# Refining a minibinder against a clostridial antibiotic biosynthesis monooxygenase

The starting design is a 67-residue minibinder that lays one strand and one helix against its target, an antibiotic biosynthesis monooxygenase from Clostridia. All structures and binding outcomes here are computed predictions, not measurements.

Target sequence: MLWSYLNIMWLRGKYKLCYTVIKVHERNDVKMTNFYVTYTLKDKAARDAFYGEVKTCGVIEKSLAEDGCIRYAYYYPADSENQILLWEQWESRQAQKNHTKQPHFKKLGEIKAKYPMETEILIEDVQV

Starting design: SDEVIDRYEMLVELDGKEYPAKVEVFANGNLRLRIGNVPNYIVMRIAWKILEYAERRRAEKAAEKKQ

Predicted starting complex, target first:
């Protein structure tokens, strides 16, 4: 709360002073970030095959286990046969960036390489 | 729903290659990215470069206002 202030005030001058790392509040609200990722595939068969591989590769469970993951789930749109939505929700943008460095993220990339698809991403920062 | 206030077509450089991306900016600050058929790790790396650019621009605008 107050410590971050003190550390900032001490960073000026010729020397770097010893400081305590504090998670300050500063502001107020819990902030989280949504990534709504829509994949459009060739047809229903391709979509269903892609999701079948996703279900078995462990990416969902491993992503949910990551620090800062709030939601990681796939959804079929009611009015489309060749699309699938991934809704990711993270405590911060940095948490999602860390996710992109994980082995299970790379595994998902290998699966996606087998299926031609178009990707649309809606990114939404939420303040509470 | 949200209103789109700007649209851009960008070439994002990644490891010596350029990738096209279409970007829509919403009035509330949200972004929609459309990225071609590439492996997952390329898509999110492209997305992150766009996000980092947008954040830098936001910071530059804020600094200009304080002057």
């Amino acid at each position: 709360m107050l410590w971050s202030y003190l550390n900032i005030m001490w960073l000026r001058g010729k020397y770097k002073l010893c400081y305590t790392v504090i998670k300050v509040h500063e502001r107020n609200d819990v902030k989280m970030t949504n990534f709504y990722v829509t994949y459009t595939l060739k047809d229903k068969a391709a979509r269903d095959a892609f999701y079948g591989e996703v279900k078995t590769c462990g990416v969902i469970e491993k992503s949910l286990a990551e620090d800062g993951c709030i939601r990681y789930a796939y959804y079929y749109p009611a009015d489309s046969e060749n699309q699938i939505l991934l809704w990711e929700q993270w405590e911060s943008r940095q948490a999602q960036k860390n996710h992109t460095k994980q082995p299970h993220f790379k595994k998902l990339g290998e699966i996606k390489a087998k299926y031609p698809m178009e990707t649309e991403i809606l990114i939404e920062d939420v303040q509470v | 729903s949200d209103e789109v206030i700007d649209r851009y077509e960008m070439l994002v450089e990644l490891d010596g290659k350029e990738y096209p991306a279409k970007v829509e900016v919403f009035a509330n600050g949200n972004l929609r990215l459309r990225i071609g058929n590439v492996p997952n790790y390329i898509v999110m790396r492209i997305a992150w470069k766009i996000l980092e650019y947008a954040e830098r621009r936001r910071a530059e605008k804020a600094a200009e206002k304080k002057q």

The binder's third strand pairs with a target strand: Leu31, Leu33 and Ile35 make backbone hydrogen bonds to target Ile123, Ile121 and Thr119, respectively. Along the binder's helix, Asn40 and Met44 lie against target Phe105, Trp48 hydrogen-bonds to target Gln96, Leu51 rests on target Ile123, and Glu55 forms a salt bridge with target Arg93.

Each step makes one or more replacements in the working design, the best so far, and is judged against it. Residues belong to the binder unless labelled as the target's.

## The paired strand and the binder's sheet

Changing Arg34 to Lys is predicted to leave binding about the same. Both side chains lie against target Glu120, but only arginine forms a salt bridge with it, so that bridge seems to add little. Arg34 stays.

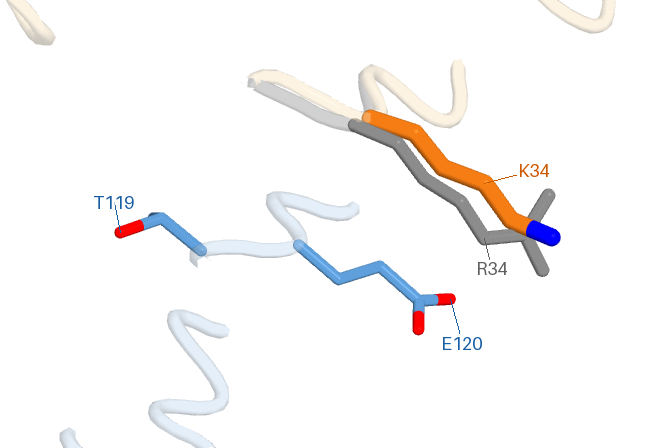
Arg34 to Lys beside target Thr119 and Glu120, with the old side chain gray, the new one orange and target residues blue. The close-ups each come from a single predicted structure, whose polar contacts are dashed; the text follows the consensus of the predictions, so the two can differ.

For Leu33 to Ile, the computed verdict is beneficial. The backbone hydrogen bond to target Ile121 persists, contact with target Ile123 is lost, and the binder shifts. These contacts do not explain the gain, though isoleucine branches close to the backbone and may steady the strand. Ile33 joins the working design.

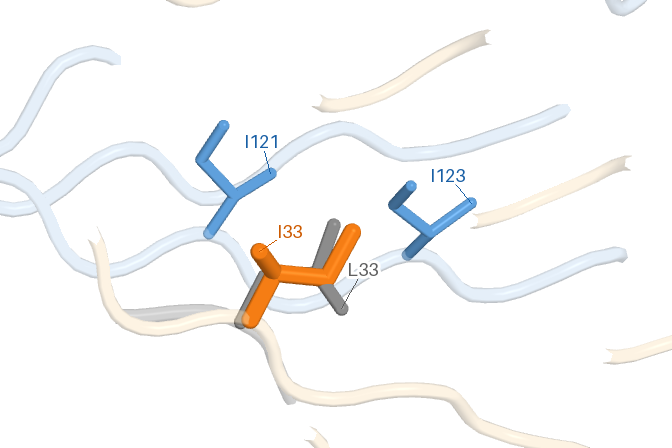
Leu33 to Ile near target Ile121 and Ile123, with the old binder laid onto the new pose.

Carrying Ile33 to Asp, the binder falls far below the working design in predicted binding. Where isoleucine pairs with target Ile121, aspartate leaves the binder without a reliable placement. A charged, poor strand former probably suits neither the pairing nor its hydrophobic surroundings. Ile33 stays.

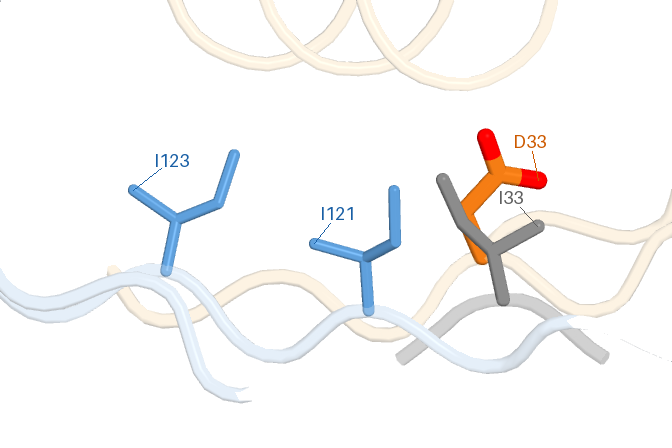
Ile33 to Asp near target Ile121 and Ile123.

Replacing Glu13 with Gly is expected to leave binding intact. Glutamate, on the first strand, has no lasting target contact, and glycine only grazes target Ile8. The binder shifts and Asn40 reaches target Gly109, with no evident benefit. The replacement is not kept.

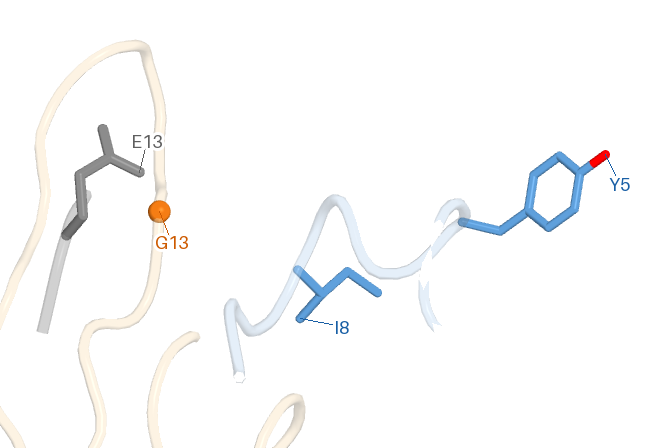
Glu13 to Gly with target Tyr5 and Ile8.

The Leu11 to Phe variant is modelled as inconsequential. Neither side chain engages the target consistently, so the ring adds nothing to the interface, and the working design is unchanged.

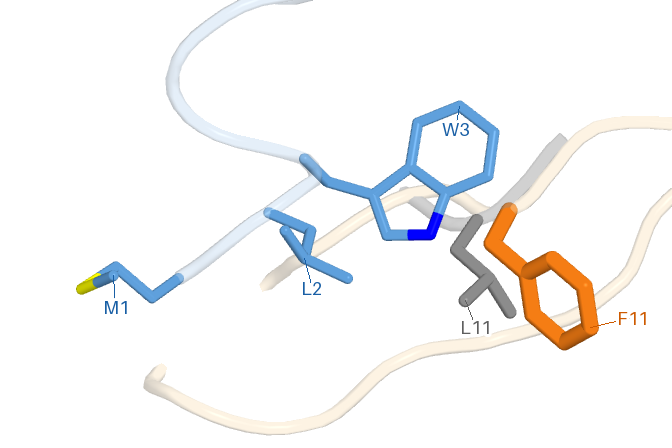
Leu11 to Phe with target Met1, Leu2 and Trp3.

## The helix face and the strand beside it

With Asn28 to Ala, Asn30 to Thr, Arg34 to Glu and Val43 to Asp, the binder is predicted to do far worse. In the working design Asn28 has no steady partner, while Asn30, Arg34 and Val43 touch target Glu124, Glu120 and Thr119, respectively. The variant cannot be placed with confidence. Two new negative charges near an acidic strand are a plausible cause, but no single replacement can be blamed. All are discarded.

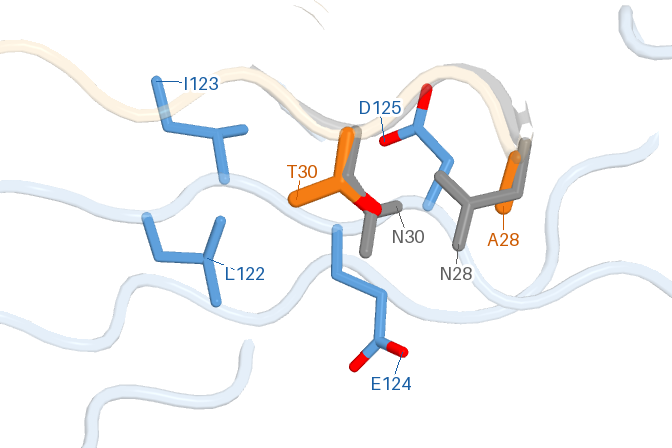
Asn30 to Thr and Asn28 to Ala near target Leu122 through Asp125, with the variant laid onto the earlier pose.

Introducing Glu55 to Lys is predicted to lower binding. The salt bridge to target Arg93 gives way to glancing contacts with target Val24, His25 and Glu26. As the binder shifts, Glu52 also loses a bridge to target Lys97. An acid appears the better match for this basic patch, and Glu55 stays.

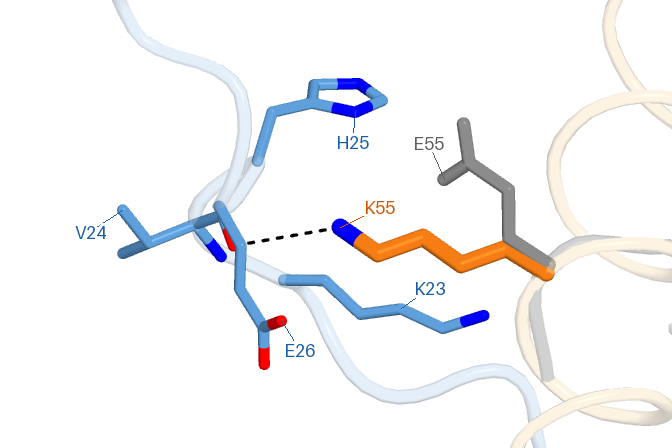
Glu55 to Lys near target Lys23 through Glu26, with the old binder laid onto the new pose.

For Trp48 to Met, the computed verdict is strongly detrimental. Tryptophan lies against target Arg93 and Lys97 and hydrogen-bonds to target Gln96; with methionine, no dependable complex emerges. A flexible chain probably cannot stand in for the broad ring and its hydrogen-bond donor. Trp48 stays.

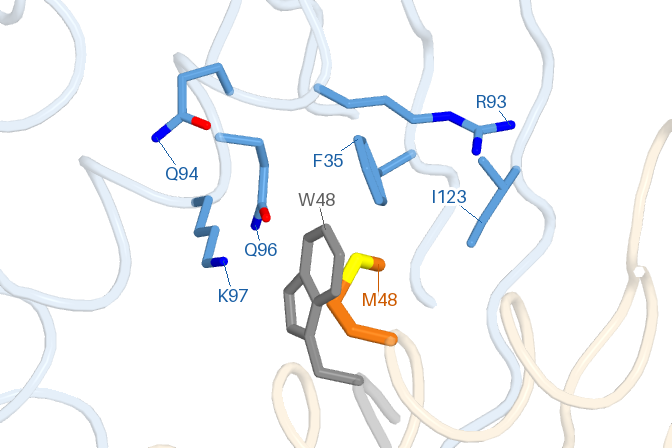
Trp48 to Met near target Phe35, Arg93, Gln96 and Lys97.

A binder carrying Arg34 to Met, Asn40 to Phe, Ala47 to Val and Glu60 to His underperforms the working design in predicted binding. Met34 still touches target Glu120. Phe40 spreads over target Phe105, Leu108, Gly109 and Lys112 but gives up the hydrogen bond to that lysine. Position 47 still only brushes the target, and position 60 remains free.

In the shifted complex Phe26 gains target Leu122, while Val43, Met44 and Glu52 lose contacts. The added bulk may unseat the helix, though this step cannot separate the causes. None of the four is kept.

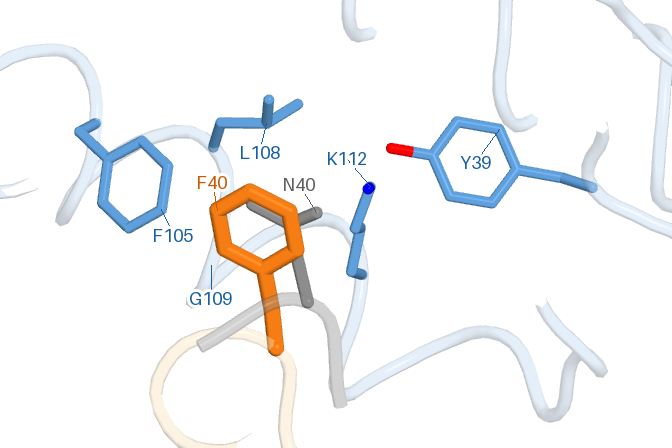
Asn40 to Phe among target Tyr39, Phe105, Leu108, Gly109 and Lys112.

Changing Leu51 to Arg is predicted to raise binding greatly. Leucine rests on target Ile123, whereas arginine lies along target Arg93, despite their like charges, and forms a salt bridge with target Asp125. The helix resettles: Trp48 trades packing against target Arg93 for target Gln96 and Thr100, Asn40 gains target Gly109, and Val43 and Met44 release target Thr119 and Ile121. A long side chain with a polar tip seems to suit this border between hydrophobic and charged surface. Arg51 enters the working design.

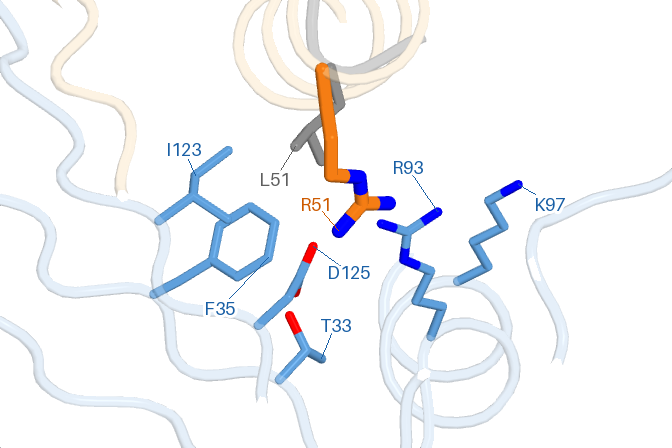
Leu51 to Arg near target Arg93, Ile123 and Asp125, with the old binder laid onto the new pose.

Together, Leu31 to Lys, Arg32 to Glu, Arg56 to Glu and Glu60 to Arg are modelled as highly detrimental. Beforehand, Leu31 pairs with and leans on target Ile123, Arg32 forms a salt bridge with target Glu120, and the other two have no steady partners. Afterwards the binder has no convincing placement. Charge on a hydrophobic spot and acid facing acid are likely culprits, though neither is tested alone. The set is dropped.

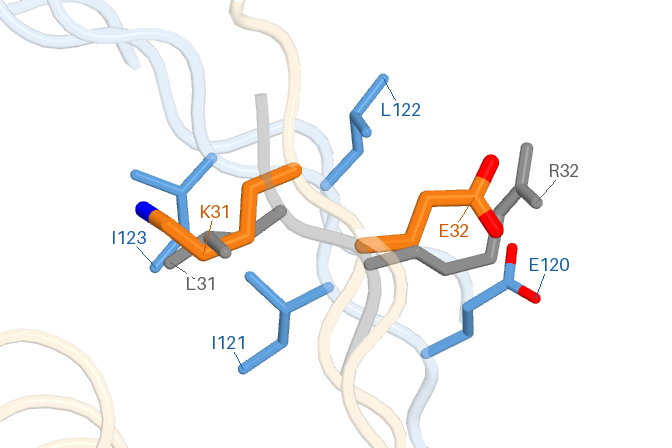
Leu31 to Lys and Arg32 to Glu near target Glu120 through Ile123, with the variant laid onto the earlier pose.

## The connecting loop and the outer helix

Introducing Asn37 to Asp is expected to leave binding much as it is. This loop position keeps touching target Pro116 but loses its hydrogen bond to the backbone of target Met117, plausibly because aspartate lacks the amide donor. The binder shifts and Trp48 packs less against target Gln96. These losses seem tolerable, but with no gain, Asn37 stays.

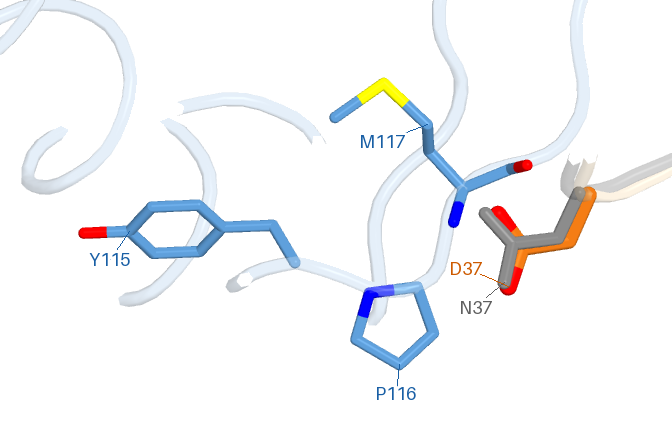
Asn37 to Asp near target Tyr115, Pro116 and Met117, with the old binder laid onto the new pose.

Bearing Ile35 to Val, Asn37 to Arg, Arg51 to Lys and Glu60 to Leu, the binder trails the working design by a wide predicted margin. Val35 keeps the backbone bond to target Thr119 and adds packing there, Arg37 loses the bond to target Met117, and position 60 stays free. Lys51 moves its packing from target Arg93 to target Ile123, while Trp48 swings from target Gln96 and Thr100 toward target Phe35 and Arg93. The bridge to target Asp125 survives, so it is evidently not enough by itself. The cause is not isolated, and all four are discarded.

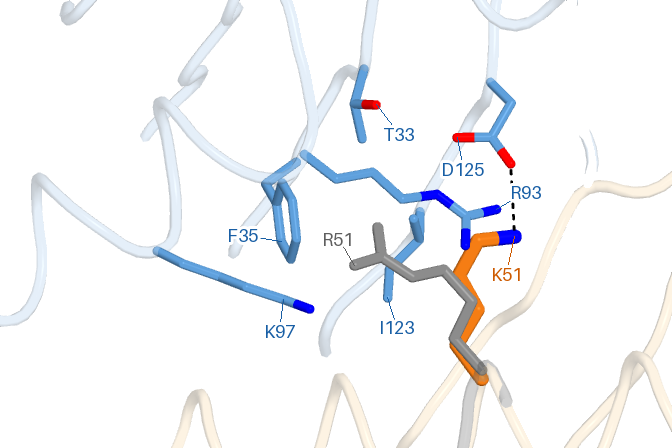
Arg51 to Lys near target Arg93, Ile123 and Asp125.

For Glu52 to Leu, the computed verdict is detrimental. Glu52 has no steady target contact in the current working design, and leucine makes none either. Trp48 loses packing against target Gln96, but that also happens harmlessly with Asp37, so the contacts leave this result unexplained. Glu52 stays.

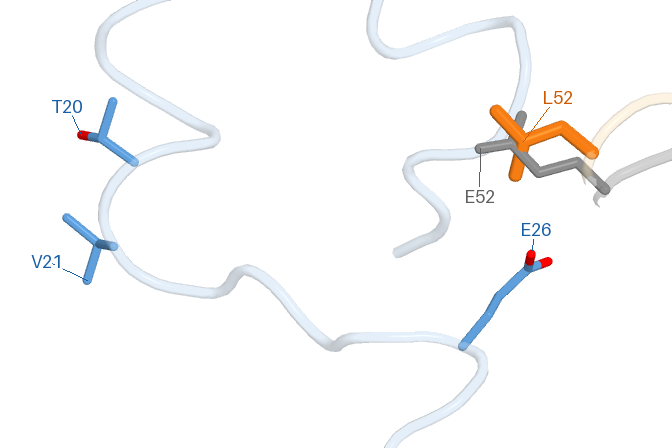
Glu52 to Leu with target Thr20, Val21 and Glu26.

With Lys66 to Ala, the binder matches the working design in predicted binding. The pose moves, but neither residue engages the target from this far end of the helix. Lys66 is retained.

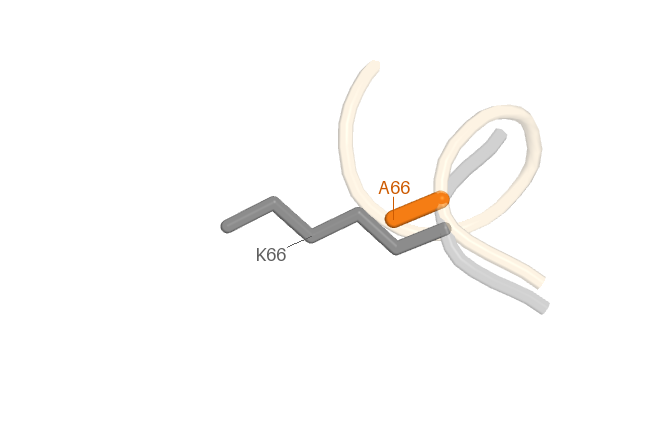
Lys66 to Ala, with the old binder laid onto the new pose and no target residue close enough to draw.

## The middle of the helix and the sheet

Changing Trp48 to Asn is predicted to lower binding sharply. Tryptophan hydrogen-bonds to target Gln96 and covers target Gln96, Lys97 and Thr100; the variant finds no reliable position. Since neither polar asparagine nor hydrophobic methionine substitutes, the large ring itself probably matters. Trp48 stays.

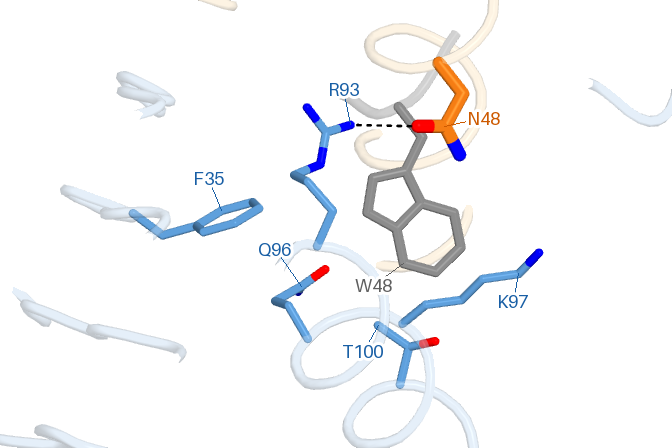
Trp48 to Asn near target Arg93, Gln96, Lys97 and Thr100.

The combination of Leu11 to Thr, Val25 to Thr, Arg34 to Ala and Ile50 to Val is modelled as beneficial. Positions 11, 25 and 50 have no steady target contact before or after. Where Arg34 lies against target Glu120, alanine merely skims it and target Thr119. Asn37 gains packing against target Met117, and Arg51 loses its bridge to target Asp125. The contacts do not clearly explain the gain, and no one replacement earns the credit. All four enter the working design.

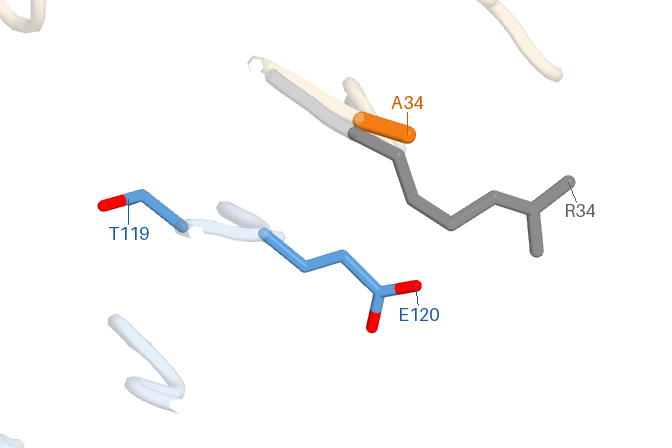
Arg34 to Ala beside target Thr119 and Glu120.

Carrying Ala47 to Tyr, the binder falls short of the working design in predicted binding. Alanine lightly touches target Phe35, Ile121 and Ile123, while tyrosine presses against the first and last of these. In the shifted complex Ile33 reaches target Ile123 and Arg51 regains its bridge, but Met44 loses target Phe35, Asn37 loses packing against target Met117, and Trp48 loses its hydrogen bond to target Gln96. The ring seems to displace its neighbours, and Ala47 stays.

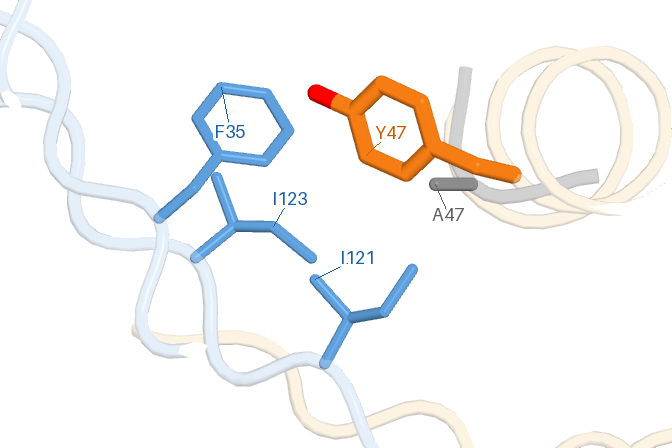
Ala47 to Tyr near target Phe35, Ile121 and Ile123.

## The whole interface

The best design carries Leu11 to Thr, Val25 to Thr, Leu33 to Ile, Arg34 to Ala, Ile50 to Val and Leu51 to Arg. It is predicted to bind far better than the start, with a confidently modelled interface.

Final design: SDEVIDRYEMTVELDGKEYPAKVETFANGNLRIAIGNVPNYIVMRIAWKVREYAERRRAEKAAEKKQ

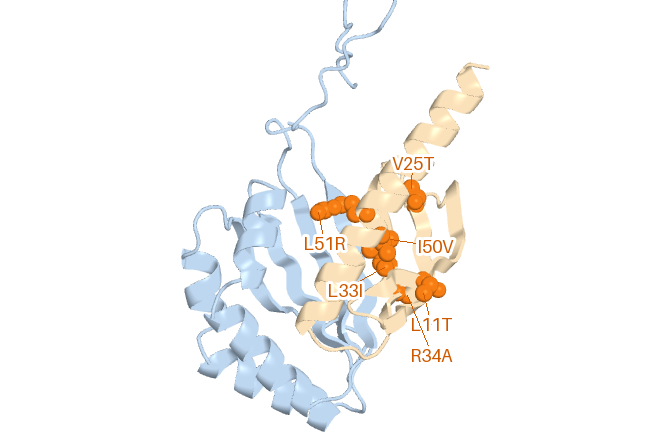
The final complex, with the target pale blue, the binder pale orange and side chains that differ from the start as orange spheres.

The predictions favor a binder that pairs its backbone with target Thr119, Ile121 and Ile123 through hydrophobic residues at 31, 33 and 35, with isoleucine the best tried at 33. Phe26, Asn30 and Arg32 contact target Leu122, Glu124 and Glu120, while position 34 needs neither length nor charge. Asn37 and Asn40 supply hydrogen bonds to target Met117 and Lys112, although the first appears dispensable.

On the helix, the favored arrangement has Met44 against target Phe35, Thr100 and Phe105, a small residue at 47, and tryptophan at 48 beside target Gln96 and Lys97. Arginine at 51 lies along target Arg93 and Ile123, with or without a salt bridge to target Asp125, and glutamate at 55 pairs with target Arg93. The predictions argue against aspartate at 33, bulk at 47, a smaller residue at 48, leucine at 52 and lysine at 55. Less certainly, since the evidence comes from combined replacements, they also discourage new acids facing the target's acidic strand.